# Reviewing a nanobody against a DUF4275 family protein

The target was a DUF4275 family protein from an unclassified Exiguobacterium, possibly a single domain of it. All structures here were computed, and every change in binding reflects how a structure predictor rated the interface, with nothing measured.

Target sequence: MEQLIRQLTFKRVGVTLVESGGRLLRERWRNTFLDEGRQVRPFLWEQLLESDVKGTKADDAFNRAKTWKCYLFFESSTDIAILDFSQSKLVKRSDFVVWESEYADLYIVDEHMTWTYVVPHEQEYGPYFIKRIKGEPK

Starting nanobody: QVQLQESGGGLVQAGGSLRLSCAASGSTSGISVMGWYRQAPGKQRELVAVIDSGLILYADSVKGRFTISRDNAKNTVYLQMDSLRPEDTAVYYCNAAGSSYDGESYWGQGTQVTVSS

Here is the predicted structure of the unmutated complex.
């Protein structure tokens, strides 16, 4: 995770590491953004419902939505981080691309889980930006 | 540097309650998250509970019995432990983490909790 921290810190993103919280945060994310009754796919990002907000549009949407407190978790690692974008520069997908496979698929969510920004390790997919549907009970 | 001091451990009968406290001192302005971990003999350290202003996580084994809370003015985190069971017997460690490039994390020395049947 050291490479990712350096990349984010260069963009003036505050990063706070939290040991072993990833499974619990992932379950909250699944309950918020995945549709029940969908078939389980290998990766969480493959299970997301249709979104037209992808690629550079997803980066733009994320830059408008990011706040002083966001949560970061991974597909493969149980590590999590708390991210503070309040003083940050604009970010884009390349700021989240790392060589370490444990951290290559990542998920960012706001404090209240109203949106998520998703970066798959496979360059031909994503990033995705998805809002929770307005008025849906959670 | 940040120092963490746990208190409130001890011996209690099953079904009883304890309240752990952890006070942070030193250069505390950078601390954003605090939590409790525990380690039983011969086992790996495990998450018990973590708190920041928008995130509270509990291990499944303690959910509904333990409550984490924080007094930000005192830089103190609490763990209220109710309905204690013998399997809760462990050394409980306070953890505090701040935002930094080096991923600074601070640990207390631990407080023993022993639950007798």
């Amino acid at each position: 995770m050291e490479q990712l921290i350096r990349q984010l810190t260069f963009k003036r993103v505050g990063v706070t590491l939290v040991e072993s919280g990833g499974r619990l945060l992932r379950e909250r994310w699944r309950n918020t953004f995945l549709d029940e009754g969908r078939q389980v796919r290998p990766f969480l990002w493959e299970q997301l419902l249709e979104s037209d907000v992808k690629g550079t549009k997803a980066d733009d949407a994320f830059n408008r939505a990011k706040t002083w407190k966001c949560y970061l978790f991974f597909e493969s690692s149980t590590d999590i981080a708390i991210l503070d974008f309040s003083q940050s520069k604009l970010v884009k997908r390349s700021d989240f691309v790392v060589w370490e496979s444990e951290y290559a698929d990542l998920y960012i969510v706001d404090e209240h889980m109203t949106w998520t920004y998703v970066v798959p390790h496979e360059q031909e997919y994503g990033p995705y930006f998805i809002k929770r549907i307005k008025g849906e009970p959670k | 540097q940040v120092q963490l001091q746990e208190s409130g451990g001890g011996l209690v009968q099953a079904g009883g309650s304890l309240r752990l406290s952890c006070a942070a001192s030193g250069s505390t302005s950078g601390i954003s998250v605090m939590g409790w971990y525990r380690q039983a003999p011969g086992k790996q350290r495990e998450l018990v509970a973590v708190i920041d202003s928008g995130l509270i996580l509990y291990a499944d084994s303690v959910k509904g019995r333990f409550t984490i809370s924080r007094d930000n003015a005192k830089n103190t985190v609490y763990l209220q432990m109710d309905s204690l069971r013998p399997e809760d017997t462990a050394v409980y460690y306070c953890n505090a983490a701040g935002s930094s490039y080096d991923g600074e994390s601070y640990w207390g020395q631990g407080t023993q909790v022993t639950v007798s049947s």

Numbering runs sequentially along each chain, without an antibody scheme.

The starting design sat across the target's strand from Gly14 to Val18 and its surroundings. In CDR2, Asp52 and Ser53 engaged target Lys69, Leu55 rested on Tyr71, and Leu57 lay against Gly21 and Leu24. CDR1's Val33 met target Ile82, while CDR3's Tyr101 reached Thr9. Framework residues Arg45 and Asp60 formed salt bridges with target Glu19 and Arg23, respectively.

## CDR3 and the N-terminal helix

Round 1 tried G103Y, which scored level with the starting design. Gly103 had no persistent contact, whereas tyrosine lay against target Ile5 and Leu17. Aromatic rings suit such hydrophobic partners, but the added packing brought no predicted gain, and glycine stayed.

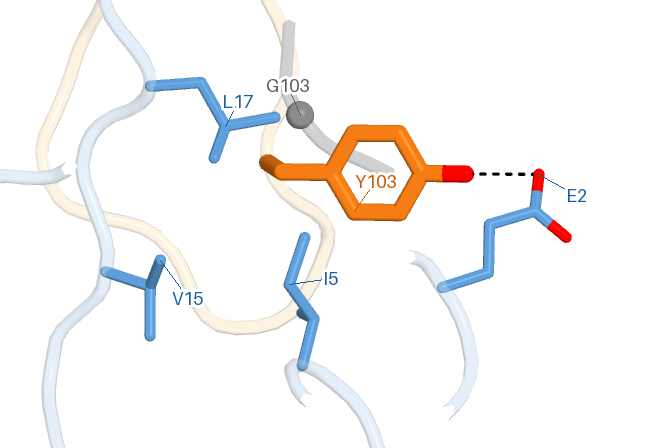
G103Y near target Glu2, Ile5, Val15 and Leu17, with the old side chain gray, the new one orange and target residues blue. Only one of the repeated predictions is pictured each time, with dashes for its possible hydrogen bonds; the text counts only contacts that most of the models share.

With D102G in round 2, computed binding went up, making this variant the incumbent. Neither residue held a steady contact, and the binder's Leu57 lost its packing on target Leu24, so the contacts did not explain the gain. Shedding a charge or loosening the loop may have helped.

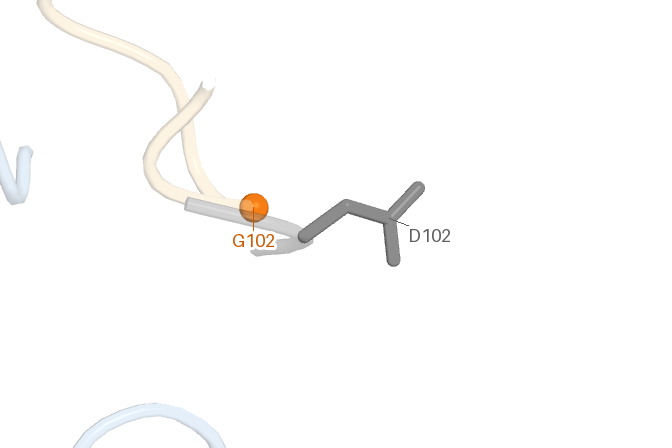
D102G, with no target residue close enough to draw.

## CDR2 beside Lys69 and Glu111

Round 3 introduced G54T, and computed binding rose sharply. Glycine had offered target Glu111 only a backbone hydrogen bond. Threonine hydrogen-bonded to both Lys69 and Glu111 and packed against the latter, suggesting that a small hydroxyl-bearing side chain suited this charged patch. Elsewhere, the binder's Leu57 regained Leu24, while Ser32 lost a hydrogen bond to target Thr16. Thr54 was carried forward.

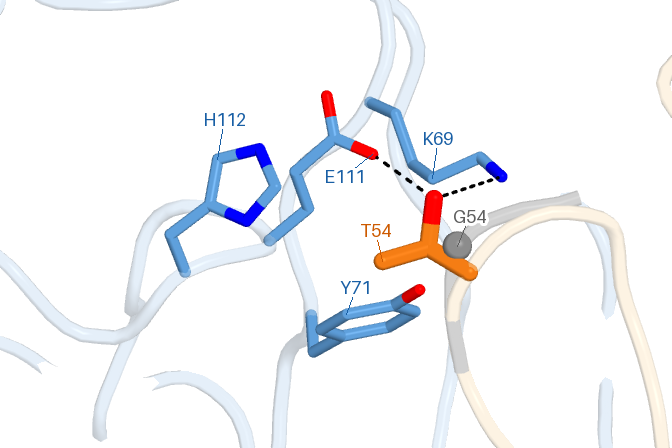
G54T among target Lys69, Tyr71, Glu111 and His112.

D52S+L55N+L57Q, in round 4, scored far below the incumbent. Asp52 had supplied a salt bridge to target Lys69 and a hydrogen bond to Tyr71, while the leucines had covered Tyr71, Gly21 and Leu24. The variant could not be placed reliably. Losing both charge and hydrophobic surface was a plausible cause, though no single mutation could be blamed.

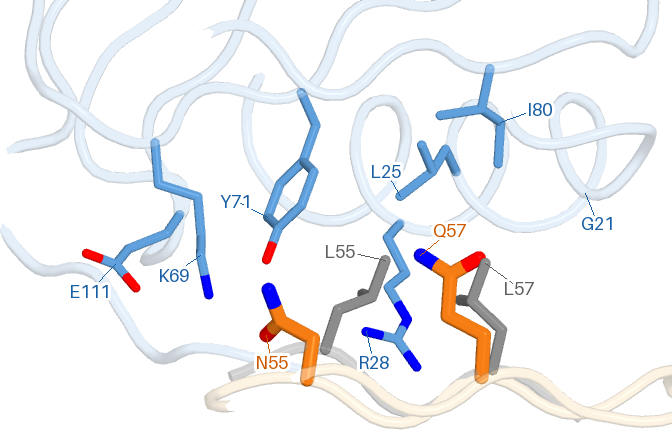
L57Q and L55N laid onto the earlier design's pose, with target Gly21, Leu25, Arg28, Lys69, Tyr71, Ile80 and Glu111.

## CDR3 beside Val15

In round 5, S100R left computed binding essentially unchanged and was dropped. Serine and arginine alike only grazed target Val15, so the new positive charge apparently found no partner.

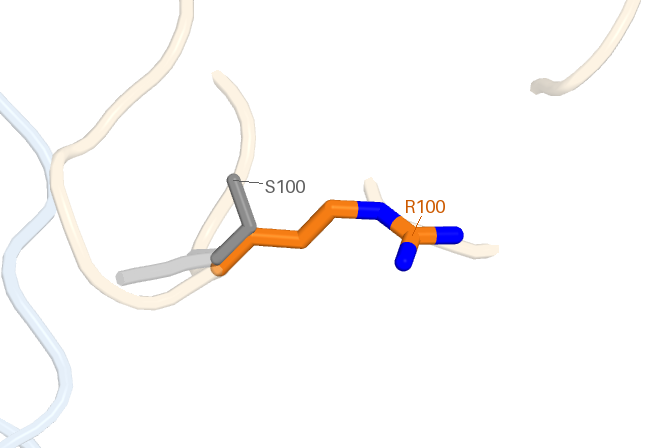
S100R, with no target residue near enough to show.

## CDR2 against Tyr71 and Leu24

Computed binding fell steeply with round 6's S53A+I56V+L57T. Previously, Ser53 had hydrogen-bonded to target Lys69, Ile56's backbone had bonded to Arg28, and Leu57 had packed on Gly21 and Leu24. No dependable binding position emerged. Alanine lacks serine's hydroxyl and threonine is shorter and more polar than leucine, but the effects could not be separated.

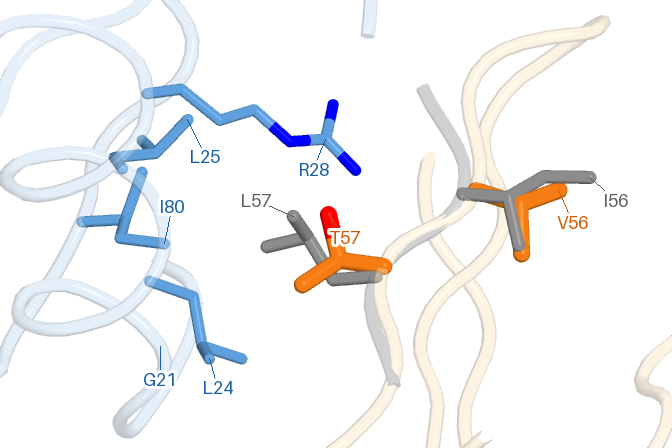
L57T and I56V laid onto the earlier design's pose, with target Gly21, Leu24, Leu25, Arg28 and Ile80.

Round 7 tested L55G alone, and it scored far below the incumbent. Glycine removed the side chain that had rested on target Tyr71, and the docking became uncertain. That hydrophobic contact probably helped anchor the loop.

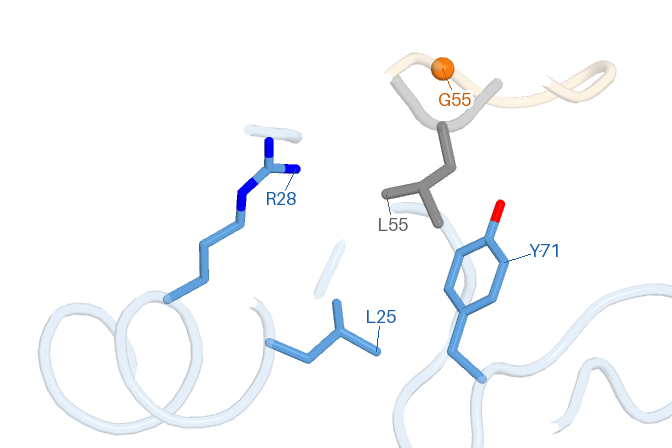
L55G laid onto the earlier design's pose, near target Leu25, Arg28 and Tyr71.

L55W followed in round 8 and sent computed binding a long way down. Tryptophan kept the Tyr71 contact and added target Leu25. However, the binder lost Ile56's backbone bond to Arg28 and Trp107's packing on Glu19, suggesting that the larger ring disturbed its seating. Leucine appeared to be a good size for the site.

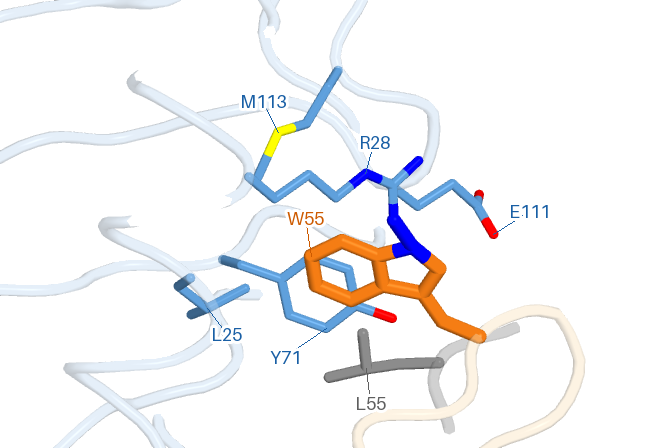
L55W among target Leu25, Arg28, Tyr71, Glu111 and Met113.

Round 9's L57I produced a large drop in computed binding. Leucine had fitted against target Gly21 and Leu24, but the isoleucine variant had no trustworthy placement. These isomers are similarly hydrophobic, so shape was the likely issue: isoleucine branches closer to the backbone. The round 3 design remained the incumbent.

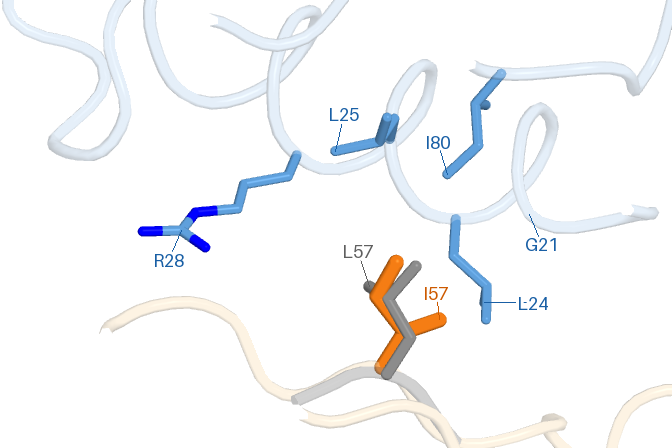
L57I near target Gly21, Leu24, Leu25, Arg28 and Ile80.

## CDR1 and CDR3 along the strand and helix

S32N+S99P+G102W scored above the incumbent in round 10 and replaced it. Ser32 had only skimmed target Thr16, whereas asparagine's longer amide side chain hydrogen-bonded and packed there. Trp102 lay against Glu2 and Arg6 on the target's helix, where glycine had made no lasting contact; a broad ring can cover the aliphatic stems of such residues.

Proline, lacking a backbone NH, gave up Ser99's bond to Thr16 and only brushed the strand. The binder's Gly98 also lost a backbone bond to Thr16, while Asp52 gained packing on Tyr71. Credit belonged to the combination, and all three mutations were retained.

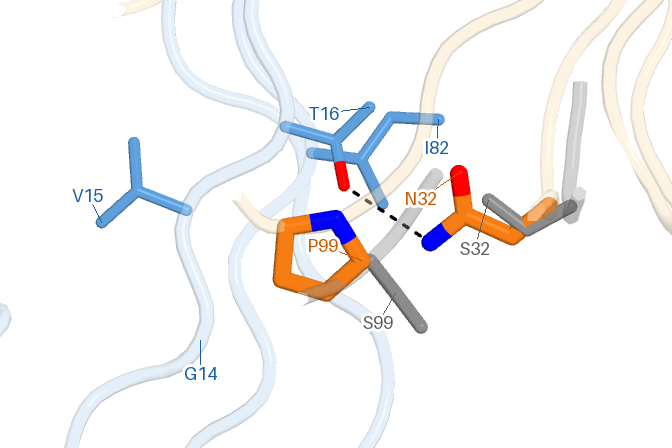
S99P and S32N beside target Gly14, Val15, Thr16 and Ile82.

## CDR2 from Glu111 to the Leu24 helix

Round 11 combined T54N+L57F+Y58F, and computed binding went down heavily. Thr54 had bonded and packed with target Glu111, Leu57 had rested on Leu24, and Tyr58 had scarcely reached Leu24. The variant's position was too uncertain to assign contacts. Phenylalanine may have fitted poorly at 57, consistent with round 9, but the other mutations could also have contributed.

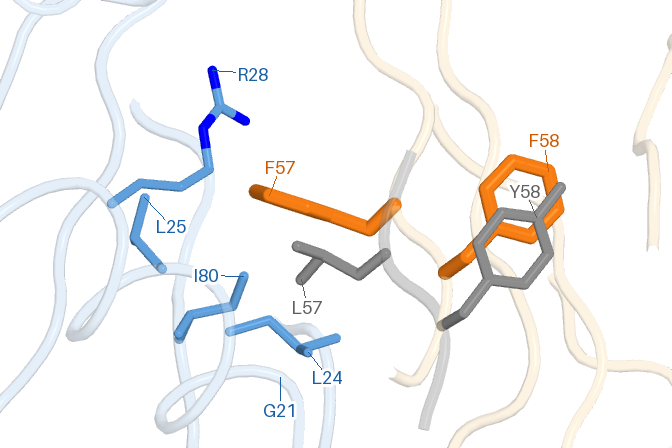
L57F and Y58F near target Gly21, Leu24, Leu25, Arg28 and Ile80.

I56K, in round 12, scored about the same as the incumbent and was not adopted. Lysine preserved the hydrogen bond to target Arg28. That bond came from the backbone, which probably explained why such a different side chain was tolerated.

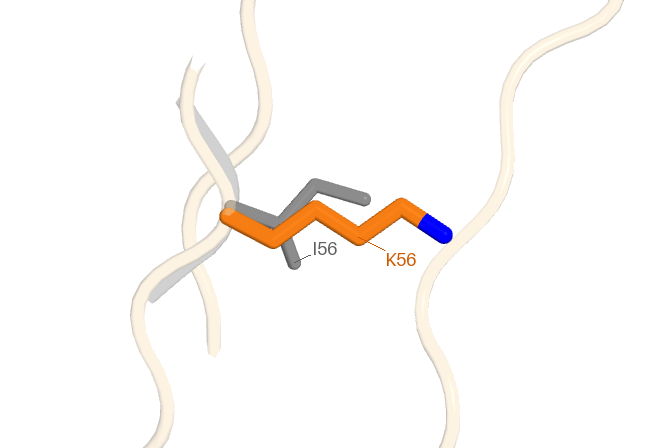
I56K, with no target residue within drawing range.

Computed binding held steady with Y58L in round 13. Leucine, like tyrosine, made only glancing contact with target Leu24, suggesting that the ring contributed little. Tyr58 stayed.

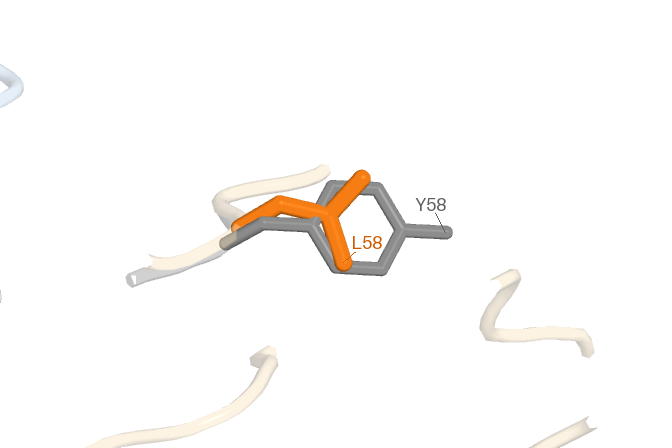
Y58L, with no target residue close enough to appear.

## The Lys69 patch and the strand together

Round 14 brought S53D+G98K+P99V, which scored below the incumbent. Asp53 turned serine's hydrogen bond with target Lys69 into a salt bridge. Val99 packed on Gly14 and bonded through its backbone to Thr16, where proline had sat loosely, while Lys98 touched Val15 and Thr16 as lightly as glycine had. These seemingly favorable contacts did not account for the decline. Placing another acid beside the binder's Asp52, or replacing a flexible glycine, may have carried a cost.

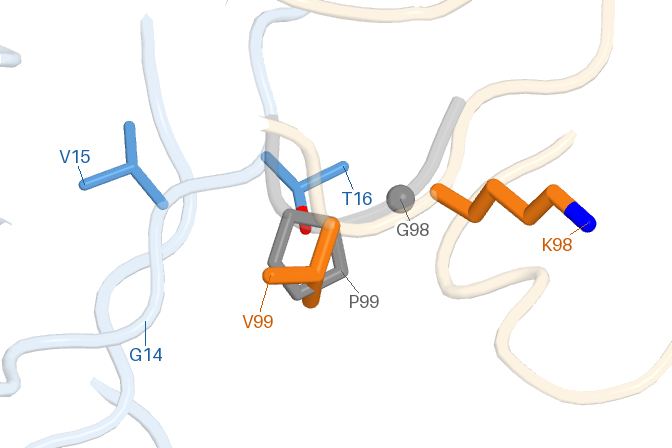
P99V and G98K beside target Gly14, Val15 and Thr16.

T54G+P99S+Y101G, in round 15, scored far below the incumbent. Gly54 lost threonine's hydrogen bond and packing with target Glu111. Gly101 merely grazed Ile5 and Thr9, where tyrosine had packed on Arg6 and Thr9. Ser99 stayed as loosely engaged as proline, and the binder's Asp52 lost its packing on Tyr71. The fall agreed with round 3's preference for threonine, although the missing ring may also have mattered.

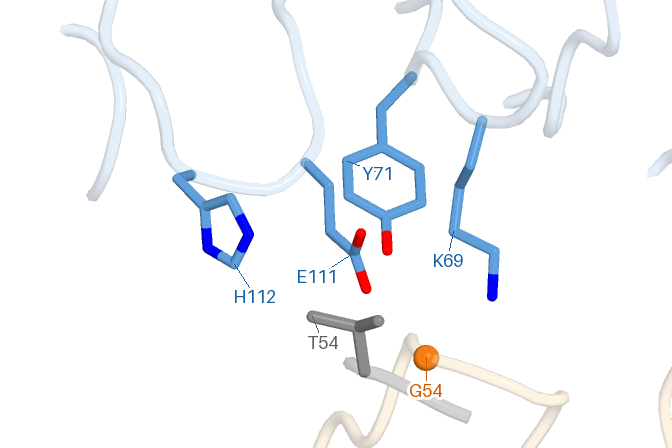
T54G among target Lys69, Tyr71, Glu111 and His112.

## The whole interface

The best design came from round 10 and carried S32N+G54T+S99P+D102W relative to the start. It scored far above the starting design, with a confidently predicted interface.

Final nanobody: QVQLQESGGGLVQAGGSLRLSCAASGSTSGINVMGWYRQAPGKQRELVAVIDSTLILYADSVKGRFTISRDNAKNTVYLQMDSLRPEDTAVYYCNAAGPSYWGESYWGQGTQVTVSS

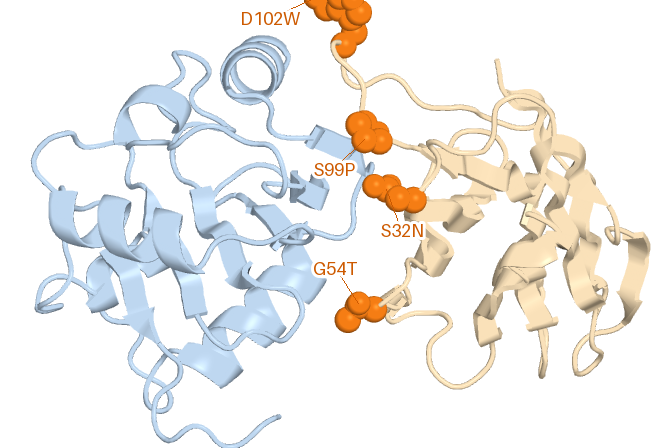
The final complex, with the target pale blue, the binder pale orange and side chains differing from the start as orange spheres.

## What this target wants from a binder

The predictions favored a closely fitted CDR2, with small, polar threonine at 54 against target Glu111 and leucines at 55 and 57 against Tyr71 and Leu24. Single mutations supported each of these choices. Acidic Asp52 and hydroxyl-bearing Ser53 served target Lys69, though neither was tested alone.

The favored design also placed an amide at 32 against target Thr16 and aromatic rings at 101 and 102 against the N-terminal helix, with support only from combined mutations. Its hydrophobic Val33 and Val50 on target Val18, and its framework salt bridges to Glu19 and Arg23, were never varied.

Binder positions 56, 58, 100 and 103 tolerated the substitutions tried, without predicted benefit. The models argued against removing or greatly enlarging the side chain at 55, changing the branching at 57, and keeping aspartate at 102. They also gave no reason to treat an added contact as an improvement in itself.